Substitutions in a nanobody against a DUF2237 domain-containing protein

A helical lysine, whose charge the starting nanobody met with glutamates, was the most distinctive residue of this site. It belonged to the target, a DUF2237 domain-containing protein from Dothideomycetes. Every structure and effect on binding described here came from computation, not experiment.

Target sequence: MSKSLNVLKQPLALHSTSPMTGYLRTGYCEVPASDFGNHSIAAEVTEEFLDFSARQGNDLRPIPGMKGGCKWCLCASRWLEAFQAKDREPAGEKIVPKVWLGATNEKALGKVRLEDLRGFAVDGDKQ

Starting nanobody: QVQLVESGGGLAKPGGSLRLSCVATGTLSRIHAMGWYRQAPGKDRELVAEIFRGGLTVYADSVKGRFTISRDDAKNAVYLQMSDLKSEDTAVYYCNIEDSIGGSGEDDKTAYWGQGTRVTVSS

Backbone model:
């Protein structure tokens, strides 16, 4: 059970226990003070994101079982990097992970705008 | 031990310009992002601009078209050129560097913050 809030200011939901994710490896995208990376984004990665982010120095593939479709608590800056790069990359929007707003920690809002997250949300009001 | 040294702040008139500089000393592994945040009295710290290792940039809507961020990886430095300054730009500006240590498939990061440099825009 988490005391943190998500980006909708509601109780933070569990993101994934298979793989077990989160900075504290609890399955929640908790962001304690020690998490300088701000691993707040409750993402579902794509193969295109894994390729793109590896080229940027963020290679997640050594994580056992990591592949497109895996849920992971991503560093907010890495999600933002992909979001900003999508118009320059051949794979376009496929490089941007889908997100669960209910599982994304409110601390993501220090780096990314809620409206940008909504554009890739699986579980929120889409436009 | 890494230290960030900010400079270039000061007093400006509306419409004026300032250039902020931030230079990191010490050993950094692989800088992912460098940026500027600002905090006005009684307000939360907000992102002003960020530049990623690949050259991609992000700007707060309030500064788009007026501020330009750049970086010099050889010097571990980040710069903020501020033009067309407005009174609402008055704040303490903080340099932030995210250094990616990287390892066994996890994105290990640490973040460094400068002590801040004051920018005052007053008519």
């Amino acid at each position: 059970m988490s005391k943190s809030l998500n980006v909708l200011k509601q109780p933070l939901a569990l993101h994934s226990t298979s793989p077990m994710t989160g900075y504290l490896r609890t399955g929640y995208c908790e962001v304690p003070a020690s998490d300088f990376g701000n691993h707040s984004i409750a993402a579902e990665v794509t193969e295109e994101f894994l390729d793109f982010s590896a080229r940027q120095g963020n290679d997640l593939r050594p994580i056992p079982g990591m592949k497109g479709g895996c849920k992971w608590c991503l560093c907010a800056s890495r999600w933002l990097e992909a979001f900003q790069a999508k118009d320059r990359e051949p794979a376009g929007e496929k490089i941007v992970p889908k997100v669960w707003l209910g599982a994304t920690n409110e601390k993501a809002l220090g780096k990314v705008r809620l409206e940008d997250l909504r554009g890739f949300a699986v579980d929120g009001d889409k436009q | 031990q890494v230290q960030l040294v900010e400079s270039g702040g000061g007093l400006a008139k509306p419409g004026g310009s300032l250039r902020l500089s931030c230079v990191a000393t010490g050993t950094l592994s692989r800088i992912h992002a460098m940026g500027w945040y600002r905090q006005a009295p009684g307000k939360d710290r907000e992102l002003v601009a960020e530049i990623f290792r690949g050259g991609l940039t992000v700007y707060a809507d309030s500064v788009k078209g007026r501020f330009t961020i750049s970086r010099d990886d050889a010097k571990n430095a980040v710069y903020l050129q501020m033009s067309d300054l407005k009174s609402e730009d008055t704040a303490v500006y903080y340099c932030n560097i995210e250094d990616s240590i990287g390892g066994s498939g996890e994105d290990d990061k640490t973040a460094y913050w400068g002590q801040g440099t004051r920018v005052t825009v007053s008519s």

Residues were numbered sequentially along each chain, not by an antibody scheme. The lysine, target Lys111, formed salt bridges with binder Glu50 and Glu98 and a hydrogen bond with binder Tyr37. The binding loops CDR1 and CDR2 lay against the target helix spanning Ser77 to Ala85, while CDR3 reached neighbouring loops. Each mutant was made from the best design so far, called the baseline.

1. G55S replaced a CDR2 glycine that had no steady contact with the target. The mutant's predicted affinity, set against the starting design, came out ahead. The backbones of binder Ser55 and Gly54 now hydrogen-bonded to target Arg88, and binder Leu56 gained contact with target Glu81. Since the new bonds used backbone atoms, the less flexible serine probably helped by shaping the loop. G55S entered the baseline.

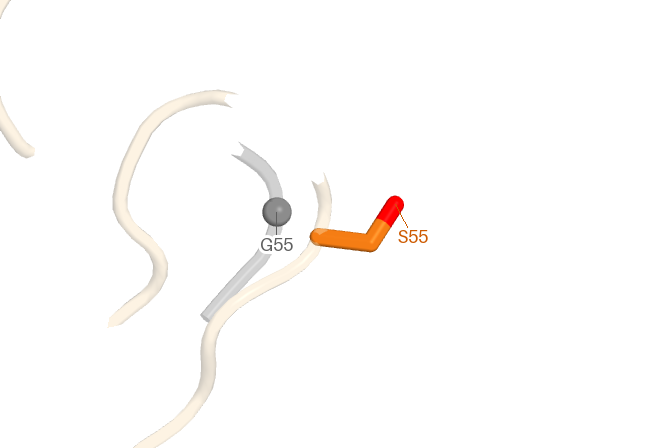
G55S, with the old residue gray and the new one orange; target residues, blue in close-ups, were too distant to be drawn here. Here and below, any dashes link polar atoms that lie close in one sampled model; only those that persist from model to model count as bonds in the text.

2. S104G removed a CDR3 side chain that rested on target Asp59. Modelled binding was on par with that of the baseline. Gly104 only grazed target Gly57, while binder Glu106 gained contacts with target Leu60 and Cys75, perhaps offsetting the loss. The serine stayed.

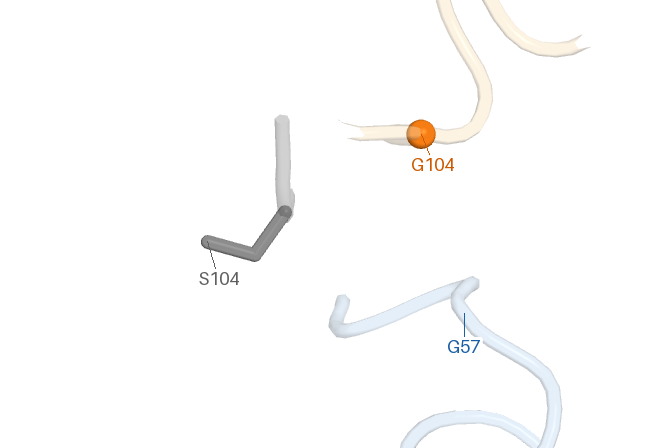
S104G near target Gly57, with the old binder laid onto the new pose.

3. H32N and L56R were made together. In CDR1, His32 lay against target Ser77, Arg78 and Glu81, hydrogen-bonding to Arg78 and Glu81; in CDR2, Leu56 contacted target Glu81, Gln84, Ala85 and Arg88. The binder was predicted to end up binding far worse, and the pair was dropped. No reliable pose emerged, and this mutant alone could not show which substitution was responsible.

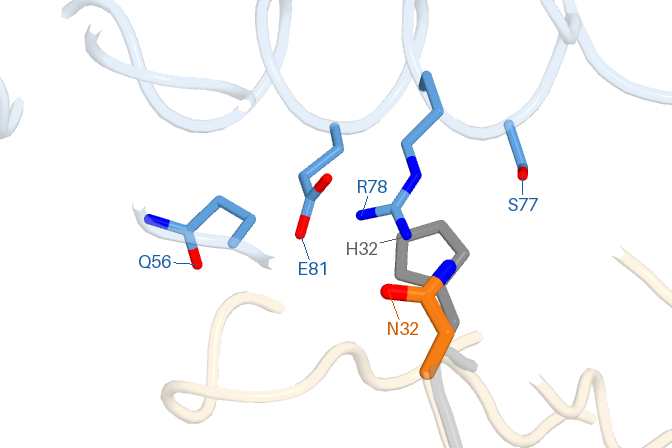
H32N near target Gln56, Ser77, Arg78 and Glu81, with the mutant laid onto the earlier pose.

4. V58M altered a CDR2 valine lying on target Leu80 and Gln84, and T110E a CDR3 threonine that brushed target Phe36. Against the baseline, computed affinity came out ahead. Met58 and Glu110 kept the same partners, binder Leu47 gained contact with target Lys111, and binder Ser55 lost its bond to target Arg88. The longer methionine may have fitted the helix surface better, but its effect was not separated from that of the glutamate. Both were carried forward.

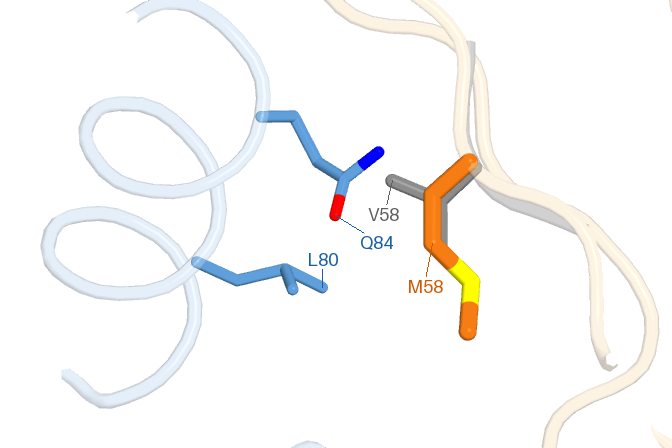
V58M beside target Leu80 and Gln84.

5. S104G was tried on the new baseline, where Ser104 only skimmed target Asp59 and Pro62. Predicted binding matched that of the baseline. Glycine made the same faint contacts, suggesting that the side chain contributed little, and the substitution was not kept.

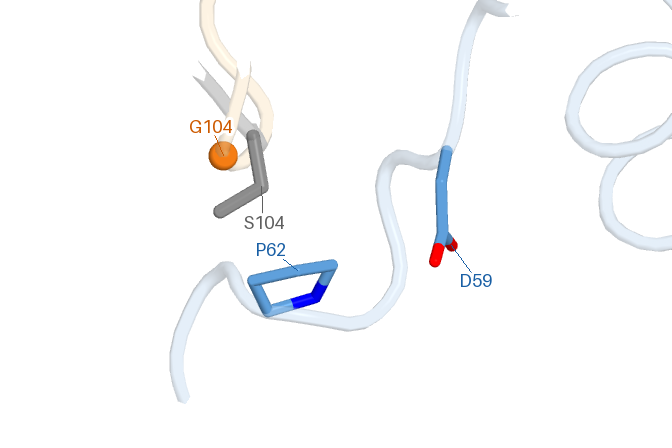
S104G beside target Asp59 and Pro62.

6. G105A added a methyl group to a CDR3 glycine whose backbone hydrogen-bonded to that of target Asp59. The binder was expected to bind about as well as before. Ala105 leaned on target Ile63 instead, apparently an even trade of a hydrogen bond for a nonpolar contact. The baseline kept its glycine.

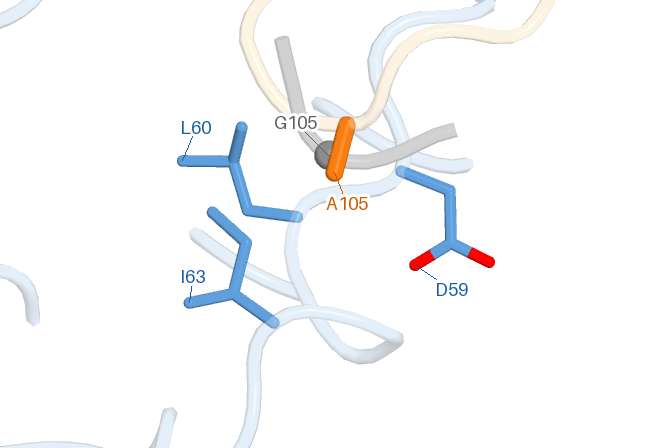
G105A with target Asp59, Leu60 and Ile63.

7. E98Q and E106D both lay in CDR3. Glu98 hydrogen-bonded to target Ser77 and paired with Lys111, while Glu106 had a salt bridge to target Arg25 and a backbone hydrogen bond to His39. Predicted affinity fell far behind the baseline, and neither substitution was kept. The mutant could not be placed with confidence. Neutralizing one acid and shortening the other might each have weakened a salt bridge, but their effects could not be separated.

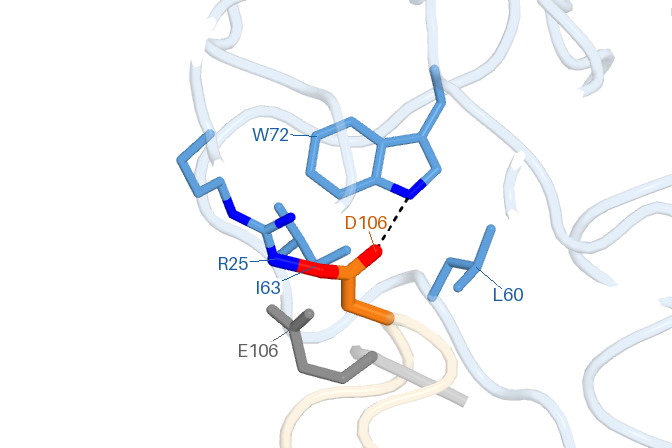
E106D with target Arg25, Leu60, Ile63 and Trp72.

8. R53V replaced a CDR2 arginine in marginal contact with target Gln56 and Arg88. Computed binding was level with that of the baseline, which stood unchanged. Val53 just reached target Gln56. Since both length and charge could be removed, this side chain seemed peripheral.

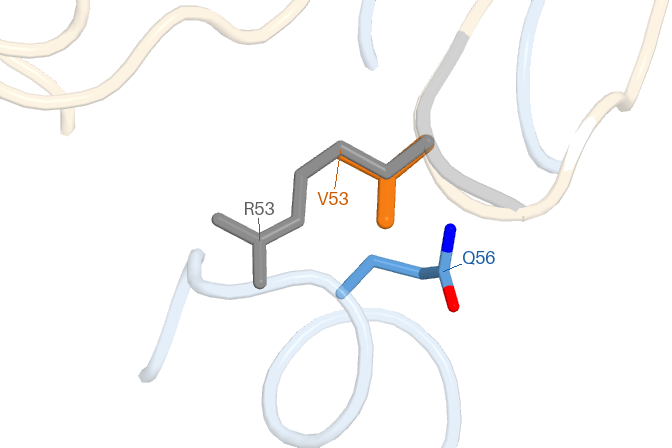
R53V near target Gln56.

9. K109M changed a CDR3 lysine that lay against target Gly37 and Cys75, hydrogen-bonded to Ser77 and sat close to the positive Arg78. In the model, the binder ended up binding better. Of those contacts, Met109 kept only Gly37. Binder Ser104 and Asp107 gained hydrogen bonds to target Asp59 and Trp72, respectively. Losses included the hydrogen bond from binder His32 to target Glu81 and the salt bridge from binder Glu106 to target Arg25. Relief of the repulsion with Arg78 plausibly outweighed them, since methionine offers much of lysine's reach without its charge. K109M joined the baseline.

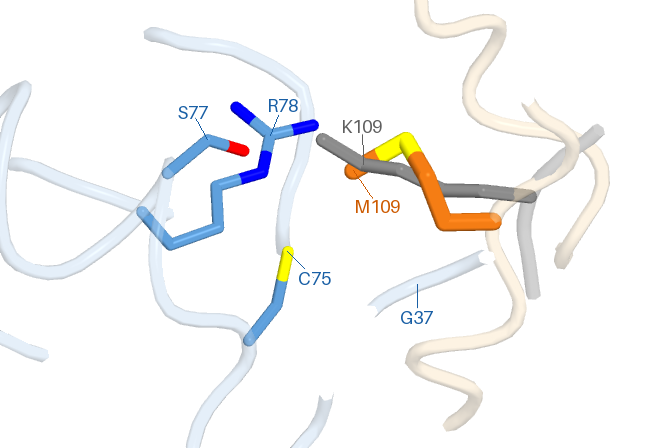
K109M with target Gly37, Cys75, Ser77 and Arg78.

10. H32N was made alone, at a histidine that now hydrogen-bonded to target Ser77 and Arg78 and pressed against both and Glu81. Predicted binding was far weaker than that of the baseline. Asn32 held only Arg78, and binder Leu47 and Glu50 lost their packing against target Lys111. The smaller amide apparently could not span the helix as the ring had, so one preserved polar partner was not enough. His32 stayed.

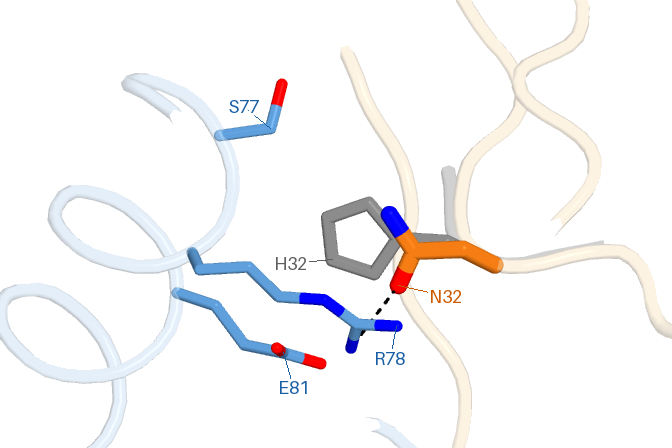
H32N beside target Ser77, Arg78 and Glu81.

11. L56G removed the CDR2 side chain nestled among target Glu81, Gln84, Ala85 and Arg88. The binder was predicted to bind much worse. Gly56 scarcely reached Gln84 and Arg88, and binder Gly54 lost its bond to target Arg88. Glycine probably left this patch of helix uncovered and loosened the loop. It was not adopted.

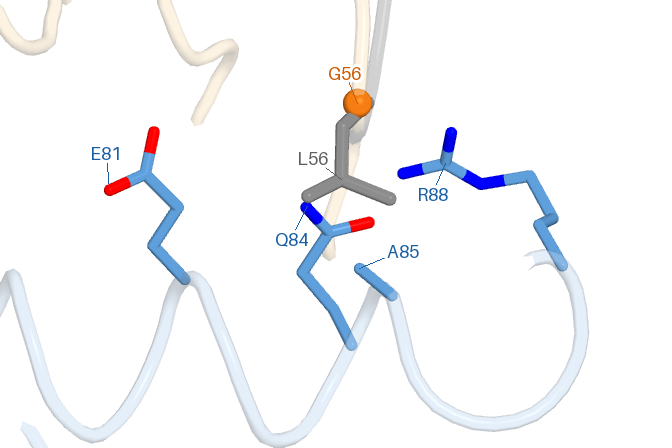
L56G with target Glu81, Gln84, Ala85 and Arg88.

12. L56R put a long, charged side chain in place of the same leucine, on the same patch. Modelled affinity came out far behind the baseline, and Leu56 stayed. With no dependable pose, the reason was uncertain, though target Arg88 may have repelled the arginine. Together with L56G, this suggested a need for moderate, nonpolar bulk.

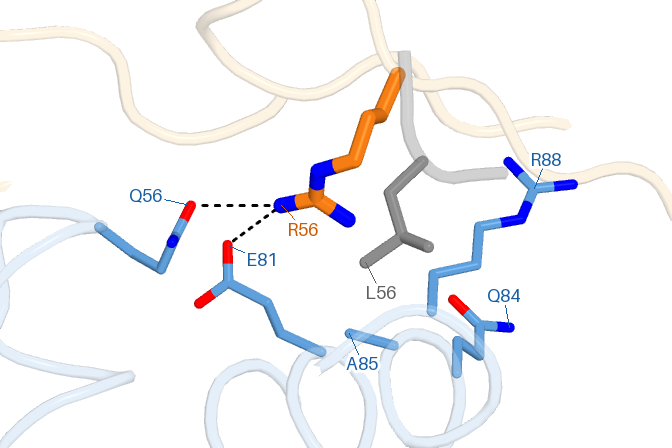
L56R with target Gln56, Glu81, Gln84, Ala85 and Arg88.

13. H32Y enlarged the ring lying on target Ser77, Arg78 and Glu81, while S55G reverted a serine that now only grazed target Arg88. The binder ended up with far poorer computed binding. Tyr32 hydrogen-bonded to target Glu81 and the Ser77 backbone, but not to Arg78. Gly55 had no lasting contact, and binder Gly54, Ser100 and Ser104 lost hydrogen bonds to the target. Either the bulkier ring or a freer CDR2 could have been responsible, and neither was retained.

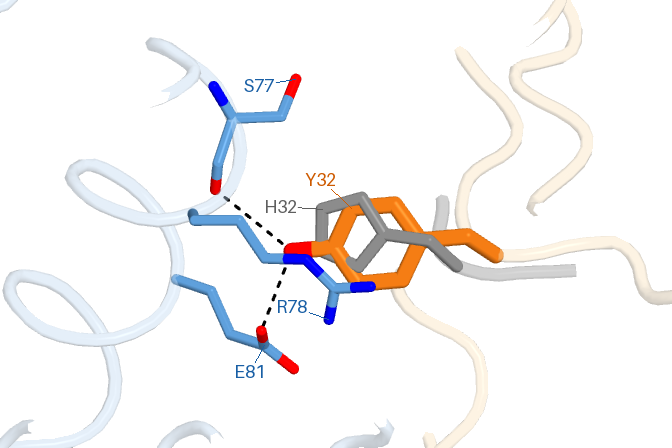
H32Y beside target Ser77, Arg78 and Glu81.

14. E98Y replaced the CDR3 glutamate that linked target Ser77 and Lys111. Binding was predicted to be much weaker than that of the baseline, which kept Glu98. No trustworthy pose was found. Like the earlier glutamine, tyrosine removed a negative charge beside Lys111, a possible common cause, and its ring may also have crowded the site.

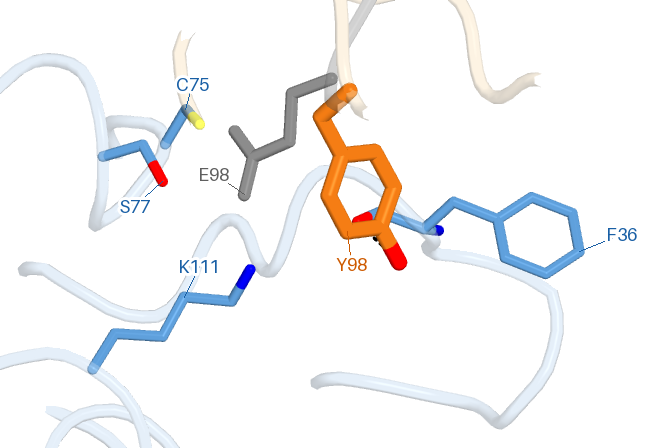
E98Y with target Phe36, Cys75, Ser77 and Lys111.

15. N96Y and E110I changed CDR3 residues that lightly touched target Lys111 and Phe36, respectively. Predicted affinity trailed far behind the baseline. Tyr96 hydrogen-bonded to Lys111, but binder Tyr37 and Leu47 lost their contacts with that lysine, and Ile110 found no steady partner. The new ring may have displaced the lysine's existing partners, although E110I could also have contributed. Both were discarded.

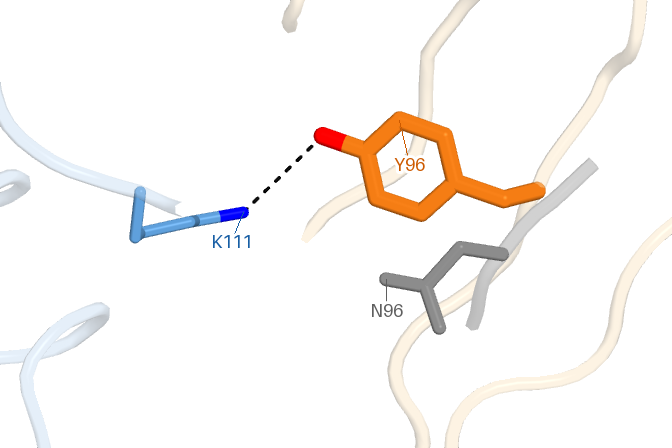
N96Y beside target Lys111.

16. F52I and R53K were combined in CDR2, where Phe52 covered target Ser77, Leu80 and Glu81 and Arg53 brushed target Gln56 and Glu81. The binder was expected to bind far worse, and the baseline stood. No pose was reliable enough to interpret. Because position 53 had tolerated valine, loss of the aromatic ring was the likelier cause, though it was not tested alone.

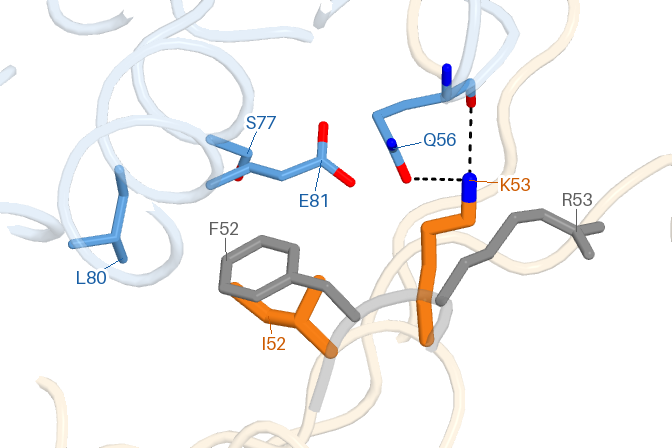
F52I and R53K with target Gln56, Ser77, Leu80 and Glu81.

17. F52R replaced the same ring on the target helix, and S55T added a branch to the serine at the edge of target Arg88. Modelled binding was far weaker than that of the baseline, and the pair was rejected. The pose was again uncertain. Both mutants lacking Phe52 had fared badly, which suggested that its flat, nonpolar face suited the helix, but each carried a second substitution.

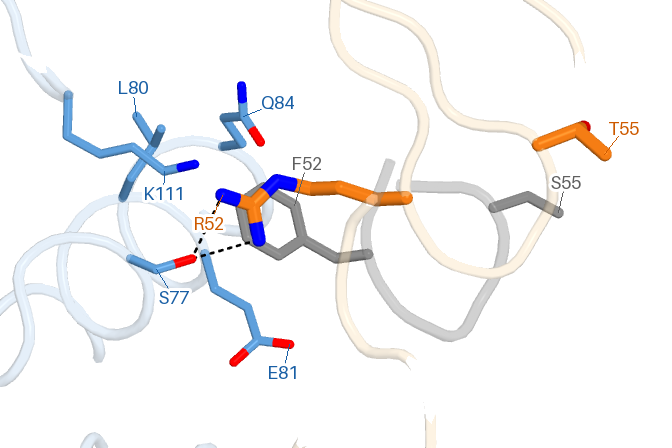
F52R and S55T with target Ser77, Leu80, Glu81, Gln84 and Lys111.

The best design overall was mutant 9, which carried G55S, V58M, K109M and T110E. Its interface was modelled with confidence, and it was predicted to bind far better than the starting nanobody.

Final sequence: QVQLVESGGGLAKPGGSLRLSCVATGTLSRIHAMGWYRQAPGKDRELVAEIFRGSLTMYADSVKGRFTISRDDAKNAVYLQMSDLKSEDTAVYYCNIEDSIGGSGEDDMEAYWGQGTRVTVSS

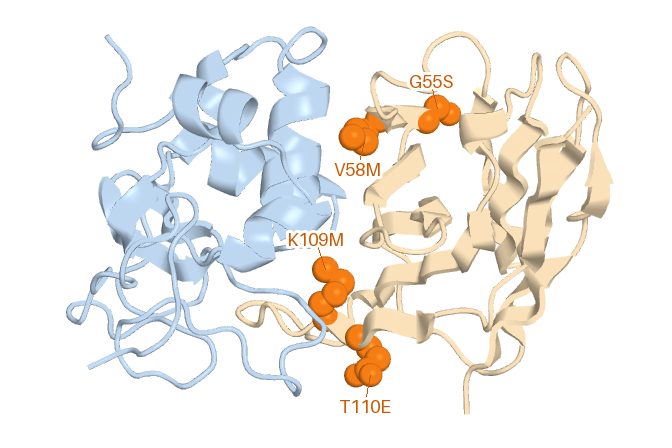
The final complex, with the target pale blue, the binder pale orange and the side chains that differed from the start as orange spheres.

The predictions favored a binder that closely covered the target helix from Ser77 to Ala85. On the binder, that meant histidine at 32, leucine at 56 and probably an aromatic ring at 52, with serine preferred to glycine at 55. Met58 and Glu110 were supported only as a pair. Around target Lys111, the favored design kept the acids Glu50 and Glu98, flanked by framework Tyr37 and Leu47. Near target Arg78, neutral methionine at binder position 109 was preferred to lysine.

Binder positions 53, 104 and 105 tolerated the substitutions tried, without predicted gain. The predictions argued against shrinking His32 or Leu56, replacing the acid at 98, placing positive charge beside the target's arginines and, less certainly, crowding Lys111 with a new aromatic side chain.